User: A binder for the lichenan-specific phosphotransferase enzyme IIA component faces a mostly helical site where methionines and leucines lie beside polar and charged groups. How can a nanobody cover the greasy surface while satisfying its polar neighbours?

The target is: MEEIININEVAMEVILHAGDGRMKIDEALEKMAIFDFEYADKLLKEAKQEILQAHNAQTKVIQAQVSGEQFEYSLLFVHAQDTVMTITTELRMVQKMEPIFKALYQRSKGE

The starting nanobody is: DVQLVESGGGLVQPGGSLRLSCAASGRDFSLPIMGWFRQAPGKEREFIGAILWSGGSIYYALSEKGRFTISRDNSKNTLYLQMNSLRPEDTAVYYCAAEVELLDYNSQRFYWGQGTLVTVSS

Modelled complex:
């Protein structure tokens, strides 16, 4: 028997995983600030996993809608989507900036 | 910092009722979302329902629809969970959680209370 999907349960799952991802990103930035890039990279990988889990939970609703299920409008789910997209952008920005920080650090050591 | 403190748990007979409270306190914060979760021994944490800020919209998990009612007193930053027609399978630690914005730091964190035990037994 196919599991019944509650959009509010999914929304909360998305919000929680996305929030955990954001905490890992913040911790990674703290490690970059003390030039611990190895540990920062570990934290960013963990953040990516949390974001993937948030995205997987979101996909449950999409798959149910494709299969014909209808859901009441949920502002909680809209917030969940905003949250995961915002945090995905944070991860991408930090990952793009990390090589710049590494290069600056390496240059400062050559002084 | 923000603290969430639950109260109102205890022992109740099947068919009984309990009202749980969760008070939020701290400095310079807002509460976009507050909600209730529970965790029975040996089981994963389960979402019960949440209220969206502005006091208007309440969202329930499917399995708890009809027996549990969430309400909020914005003037006291307090969330309530009214539980009716309690069953032994409702025995769990009940947690309050909130998405909190720390106004001084413009950051968003998810906070959890300490939990309050509800035991439904003859």
């Amino acid at each position: 028997m196919e599991e019944i999907i509650n959009i509010n349960e999914v929304a909360m799952e998305v919000i929680l995983h996305a929030g955990d991802g954001r905490m890992k990103i913040d911790e990674a930035l703290e490690k970059m600030a003390i030039f611990d890039f190895e540990y920062a990279d570990k934290l960013l990988k963990e953040a990516k996993q949390e974001i993937l889990q948030a995205h997987n939970a979101q996909t449950k609703v999409i798959q149910a809608q494709v299969s014909g299920e209808q859901f009441e409008y949920s502002l909680l789910f809209v917030h969940a989507q905003d949250t995961v997209m915002t945090i995905t952008t944070e991860l991408r920005m930090v990952q793009k900036m990390e090589p710049i920080f590494k290069a600056l650090y390496q240059r400062s050591k050559g002084e | 910092d923000v603290q969430l403190v639950e109260s109102g748990g205890g022992l109740v007979q099947p068919g009984g009722s309990l009202r749980l409270s969760c008070a939020a306190s701290g400095r310079d914060f807002s509460l976009p979302i507050m909600g209730w979760f529970r965790q029975a021994p040996g089981k994963e944490r389960e979402f019960i329902g949440a209220i969206l800020w502005s006091g208007g919209s309440i969202y329930y998990a499917l399995s708890e629809k009809g027996r549990f009612t969430i309400s909020r007193d914005n003037s006291k930053n307090t969330l309530y969970l009214q539980m009716n027609s309690l069953r032994p399978e409702d025995t769990a630690v009940y947690y309050c959680a909130a998405e909190v914005e720390l106004l001084d730091y413009n950051s968003q964190r998810f906070y959890w209370g300490q939990g309050t035990l509800v035991t439904v037994s003859s």

Expert: We can compare each design with the best so far, called the reference. Structures and outcomes alike are computed predictions, not measurements. Numbering runs sequentially along each chain, without an antibody scheme.

User: Does Y59M with E99H strengthen the binder's hold on the target?

Expert: The binder's Tyr59, in CDR2, lies against target Asn8, Ser74 and Leu76 and hydrogen-bonds to the Leu75 backbone. Its Glu99, in CDR3, touches and hydrogen-bonds to target His79. With both replaced, predicted binding gets far weaker. No reliable pose emerges, and either lost hydrogen bond could matter.

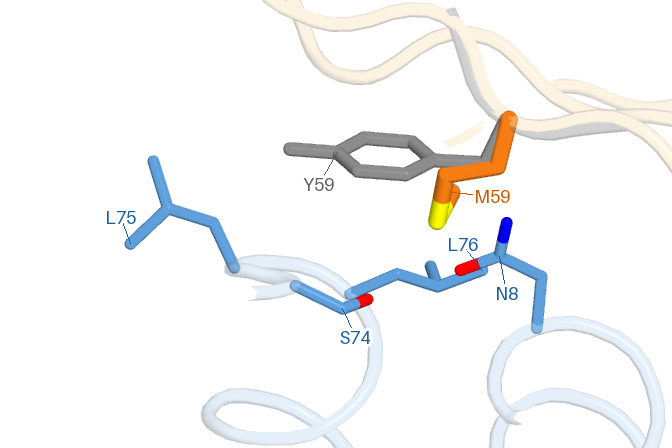
Y59M overlaid on the reference pose near target Asn8, Ser74, Leu75 and Leu76, with the old side chain gray, the new one orange and target residues blue. Throughout, dashed lines are the polar contacts of just the one model drawn; some don't hold up in repeat predictions, and the text doesn't count them.

User: Would L52I with Y59D leave the nanobody binding any differently?

Expert: The binder's Leu52, in CDR2, rests on target Leu75 and Leu76, which Tyr59 also contacts. This design is predicted to bind more weakly. Its placement is uncertain, but aspartate plausibly makes a poor substitute for a ring beside leucines.

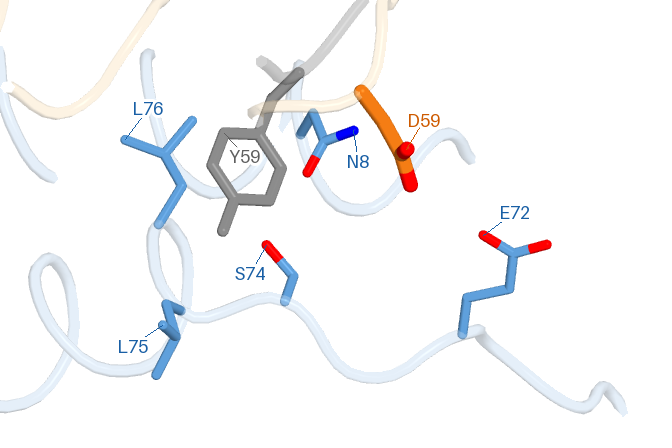
Y59D overlaid on the reference pose near target Asn8, Glu72, Ser74, Leu75 and Leu76.

User: Can you tell me whether L52G, S57G and Y59L improve or worsen binding?

Expert: Binder Leu52 and Tyr59 cover the target's leucine pair, while Ser57 in CDR2 has no steady partner. The mutations greatly worsen predicted binding. The model cannot settle on a pose, perhaps because glycines remove packing and loosen the loop.

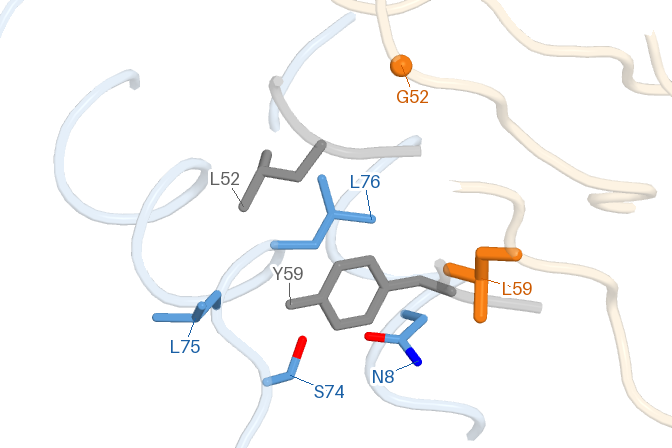
Y59L and L52G beside target Asn8, Ser74, Leu75 and Leu76.

User: Do L102T and Q108L, both in CDR3, strengthen the hold?

Expert: Binder Leu102 makes no lasting contact, and Gln108 hydrogen-bonds to target Arg22. Binding is predicted to get weaker. Leucine's side chain cannot make that bond, though without a dependable structure this explanation is tentative.

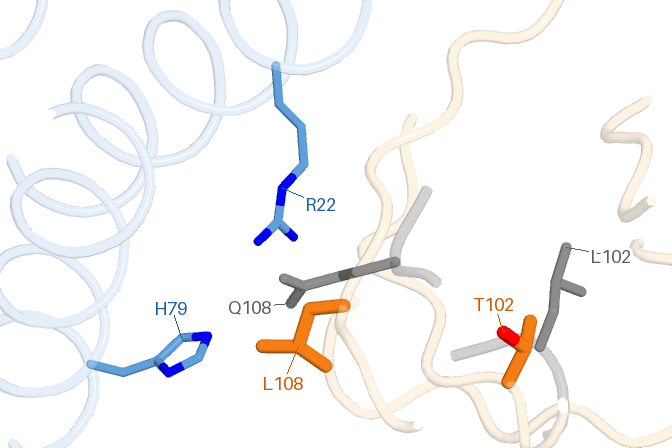
Q108L and L102T with target Arg22 and His79.

User: Would I33E, S57W and Y59G make any difference?

Expert: The binder's Ile33, in CDR1, sits against target Leu76 and His79. Its Ser57 is unengaged, and its Tyr59 lies along the target's Ser74 to Leu76 stretch. The design is expected to bind more weakly. Its geometry is unresolved, but adding charge beside a leucine and removing a ring could both be costly.

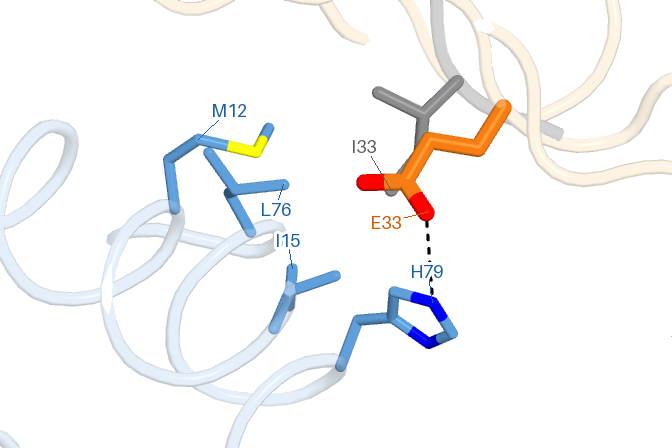
I33E among target Met12, Ile15, Leu76 and His79.

User: Do I33Y and L52E improve or worsen binding?

Expert: Binder Ile33 and Leu52 both touch target Leu76, and replacing them worsens computed binding. No trustworthy pose shows why. Tyrosine may crowd the site, or glutamate may be costly to bury.

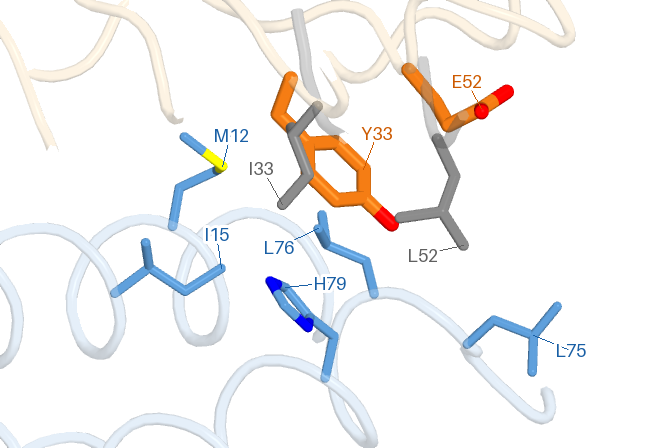
I33Y and L52E with target Met12, Ile15, Leu75, Leu76 and His79.

User: Does L52F with F110I strengthen the hold?

Expert: Binder Leu52 meets target Leu75 and Leu76, while Phe110 in CDR3 covers target Met12, Ile15 and Leu16. Yes, predicted binding strengthens, and this design becomes the reference.

Phe52 keeps both leucines and reaches target His79, whereas Ile110 only grazes target Ile15, Leu16 and Gly19. In the binder's framework, Phe47 gains contact with target Leu76, and the Ala61 backbone hydrogen-bonds to target Asn6. Binder Tyr59 loses its hydrogen bond. The larger ring at 52 may fill the space better, but neither mutation is tested alone.

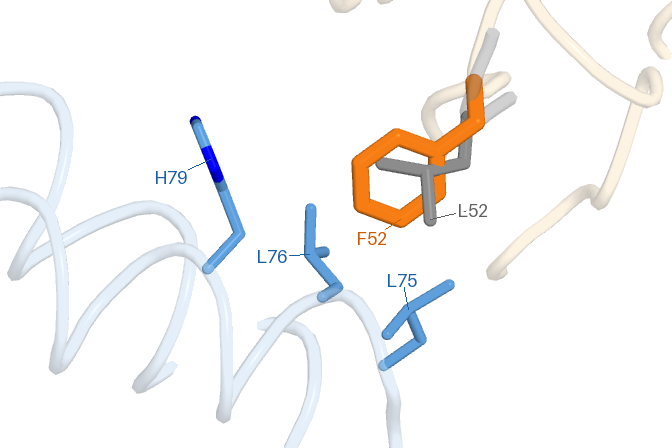
L52F beside target Leu75, Leu76 and His79.

User: Would Y59Q with E99S bind any differently from this reference?

Expert: Binder Tyr59 now leans on target Asn8, Leu75 and Leu76, and Glu99 still bonds to target His79. Yes, the prediction is far weaker binding. No clear pose forms, and the smaller side chains may be unable to span those contacts.

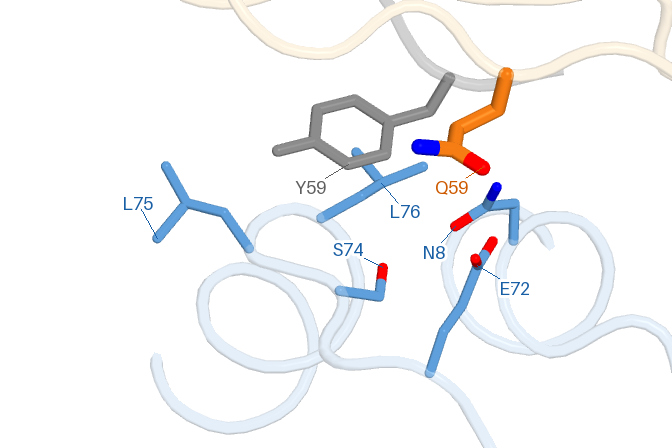
Y59Q overlaid on the reference pose near target Asn8, Glu72, Ser74, Leu75 and Leu76.

User: Can you tell me whether F52I with Q108Y improves or worsens binding?

Expert: Binder Phe52 touches target Leu75, Leu76 and His79, and Gln108 now bonds to target Arg22 through its backbone. The predicted effect looks neutral, so the reference stays. Ile52 keeps the leucines but loses His79, Tyr108 brushes Arg22, and the two recently gained framework contacts disappear. Covering the leucines may be position 52's main job.

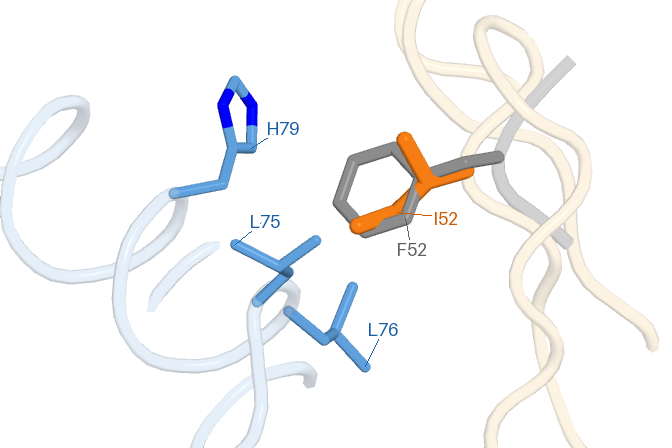
F52I beside target Leu75, Leu76 and His79.

User: Do F52Y, Y59R and E99G strengthen the hold?

Expert: Between them, binder Phe52, Tyr59 and Glu99 cover target Asn8, Leu75, Leu76 and His79. No, modelled binding gets far weaker. The binder has no convincing placement, possibly because the mutations add polarity beside the leucines while removing a partner of His79.

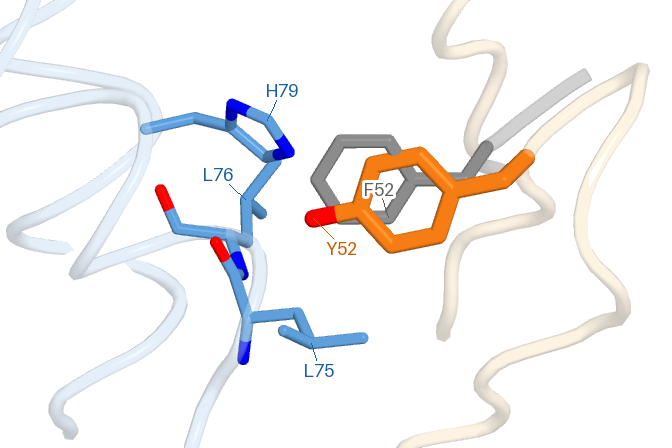
F52Y beside target Leu75, Leu76 and His79.

User: Would F52L with E99N change binding?

Expert: Binder Phe52 and Glu99 both contact target His79, with Phe52 also on the leucine pair. Yes, the design is predicted to bind far more weakly, and its pose is unreliable. Since leucine at 52 supports an interface in the starting nanobody, E99N is the likelier cause.

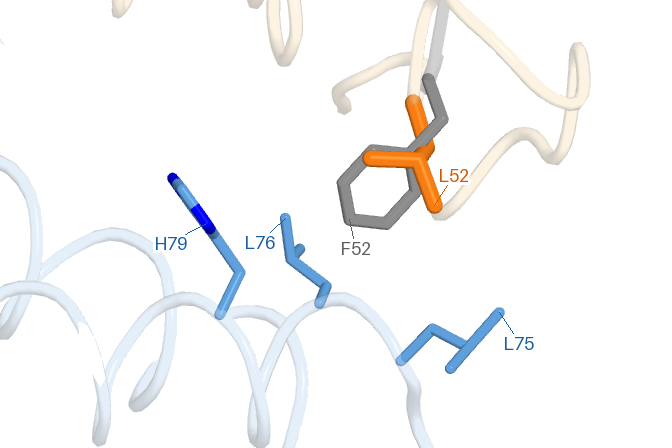
F52L beside target Leu75, Leu76 and His79.

User: Do E99D, Q108R and R109L improve or worsen binding?

Expert: In CDR3, Glu99 bonds to target His79, Gln108 bonds to target Arg22, and Arg109 has no regular partner. The mutations sharply worsen predicted binding, leaving no firm structure to inspect. Aspartate may be too short to reach His79, and binder Arg108 may repel Arg22.

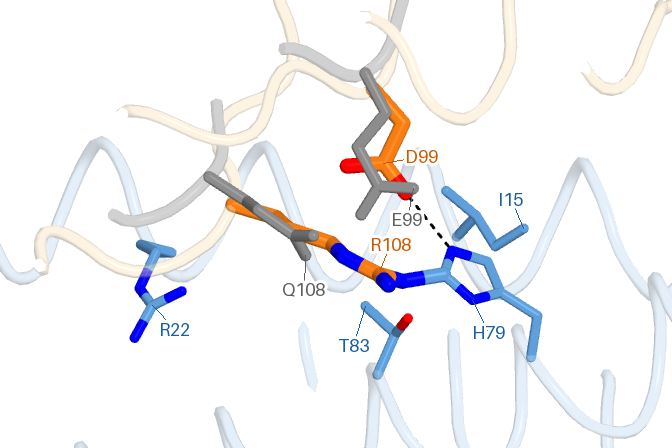
E99D and Q108R with target Ile15, Arg22, His79 and Thr83.

User: Does I33L with Y105R strengthen the hold?

Expert: Binder Ile33 currently touches target His79, while Tyr105 in CDR3 makes no consistent contact. Yes, computed binding strengthens, and both mutations enter the reference.

Leu33 rests on target Leu76, and Arg105 forms a salt bridge with target Glu30. Binder Glu99 gains contact with target Ile15, while binder Ala61 loses its hydrogen bond. The new charge pair is a plausible reason, though repacking around Leu33 could contribute.

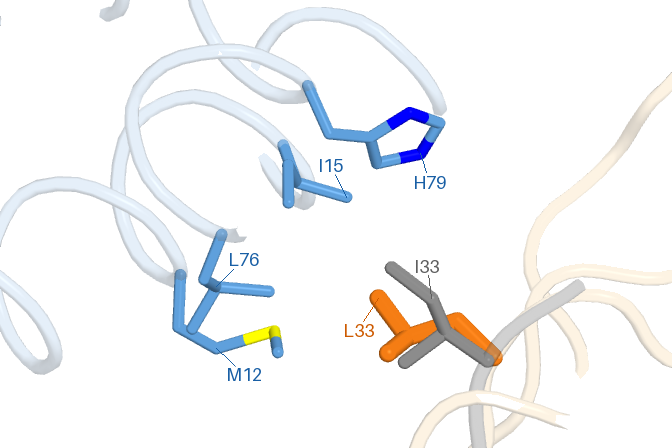
I33L among target Met12, Ile15, Leu76 and His79.

User: Would F52I with I110R bind any differently?

Expert: Binder Phe52 spans target Leu75, Leu76 and His79, and Ile110 sits on target Gly19. No, predicted binding is essentially unchanged, and the reference stands.

Ile52 keeps only Leu75. Arg110 lies against target Leu16, hydrogen-bonds to its backbone and forms a salt bridge with target Asp20. Binder Leu33 picks up target Ile15, but binder Glu99, Ser107 and Trp112 lose target Ile15, Asp26 and Leu16, respectively. Gains and losses may cancel.

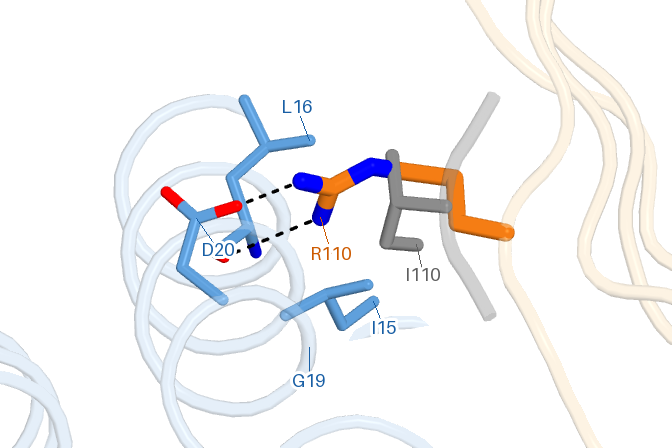
I110R beside target Ile15, Leu16, Gly19 and Asp20.

User: Can you tell me whether S57E, L102R and R109Y improve or worsen binding?

Expert: Binder Ser57 and Leu102 have no steady partners, while Arg109 now forms a salt bridge with target Asp26. The mutations improve predicted binding, and all three carry forward.

Tyr109 hydrogen-bonds to Asp26 and lies against both it and target Met23. Binder Tyr59 regains target Ser74 and the bond to the Leu75 backbone, and binder Ile110 adds target Leu16. Tyrosine may suit this mixed surface by offering both a ring and a hydroxyl. Glu57 and Arg102 stay unengaged, though indirect effects are possible.

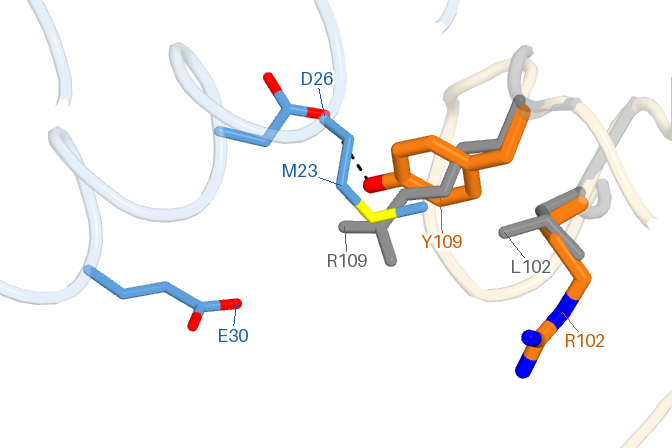
R109Y and L102R with target Met23, Asp26 and Glu30.

User: Do F52Q, E99Q and Y109R strengthen the hold?

Expert: Binder Phe52 covers the target's leucine pair and His79, Glu99 meets target Ile15 and His79, and Tyr109 meets target Met23 and Asp26. No, predicted binding gets far weaker.

Gln52 only skims its partners, and Arg109 pairs with Asp26 but leaves Met23. Binder Phe47 loses target Leu76, and Tyr59 loses target Ser74 and its hydrogen bond. Reduced hydrophobic packing is a likely cause. Gln99 keeps glutamate's contacts, so they reveal no cost there, although the missing charge could matter.

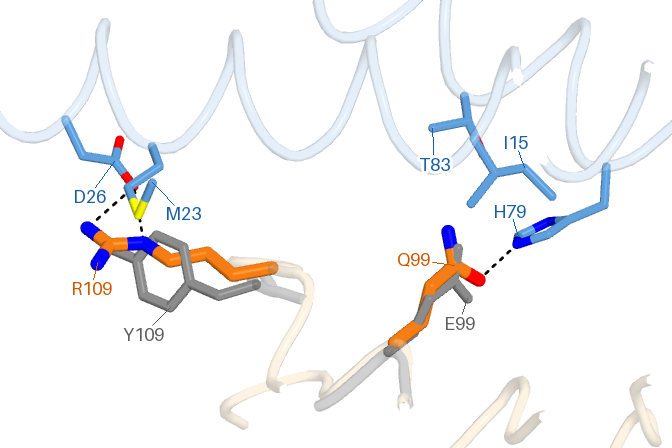
E99Q and Y109R with target Ile15, Met23, Asp26, His79 and Thr83.

User: Which design comes out best overall?

Expert: The one carrying I33L, L52F, S57E, L102R, Y105R, R109Y and F110I. It is predicted to bind far better than the starting nanobody, with a confidently modelled interface.

Its sequence is: DVQLVESGGGLVQPGGSLRLSCAASGRDFSLPLMGWFRQAPGKEREFIGAIFWSGGEIYYALSEKGRFTISRDNSKNTLYLQMNSLRPEDTAVYYCAAEVERLDRNSQYIYWGQGTLVTVSS

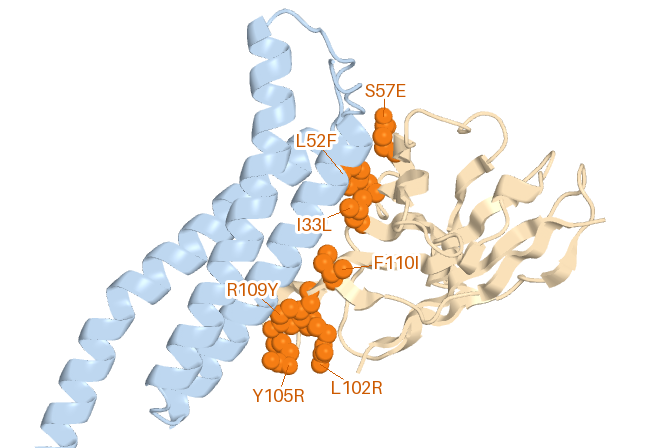
The whole final complex, with the target pale blue, the binder pale orange and side chains that differ from the start as orange spheres.

User: So what does this target want from a binder?

Expert: The predictions favor a hydrophobic centre with matched polar contacts around it. Binder Leu33, Phe47, Phe52 and Tyr59 cover the target's Leu75 and Leu76 patch, while binder Phe37, Phe47, Ile110 and Trp112 cover its Met12 and Leu16 patch. In CDR3, the favored arrangement puts Glu99 on target His79, Arg105 opposite target Glu30, and Tyr109 across target Met23 and Asp26.

Isoleucine at 52, tyrosine at 108 and arginine at 110 appear tolerated. Mutations always come in groups here, so each preference is an inference. The predictions favor keeping Tyr59 and Glu99, since every design replacing either fares worse. They also favor avoiding glycine or polar side chains at 52, and glutamate or tyrosine at 33.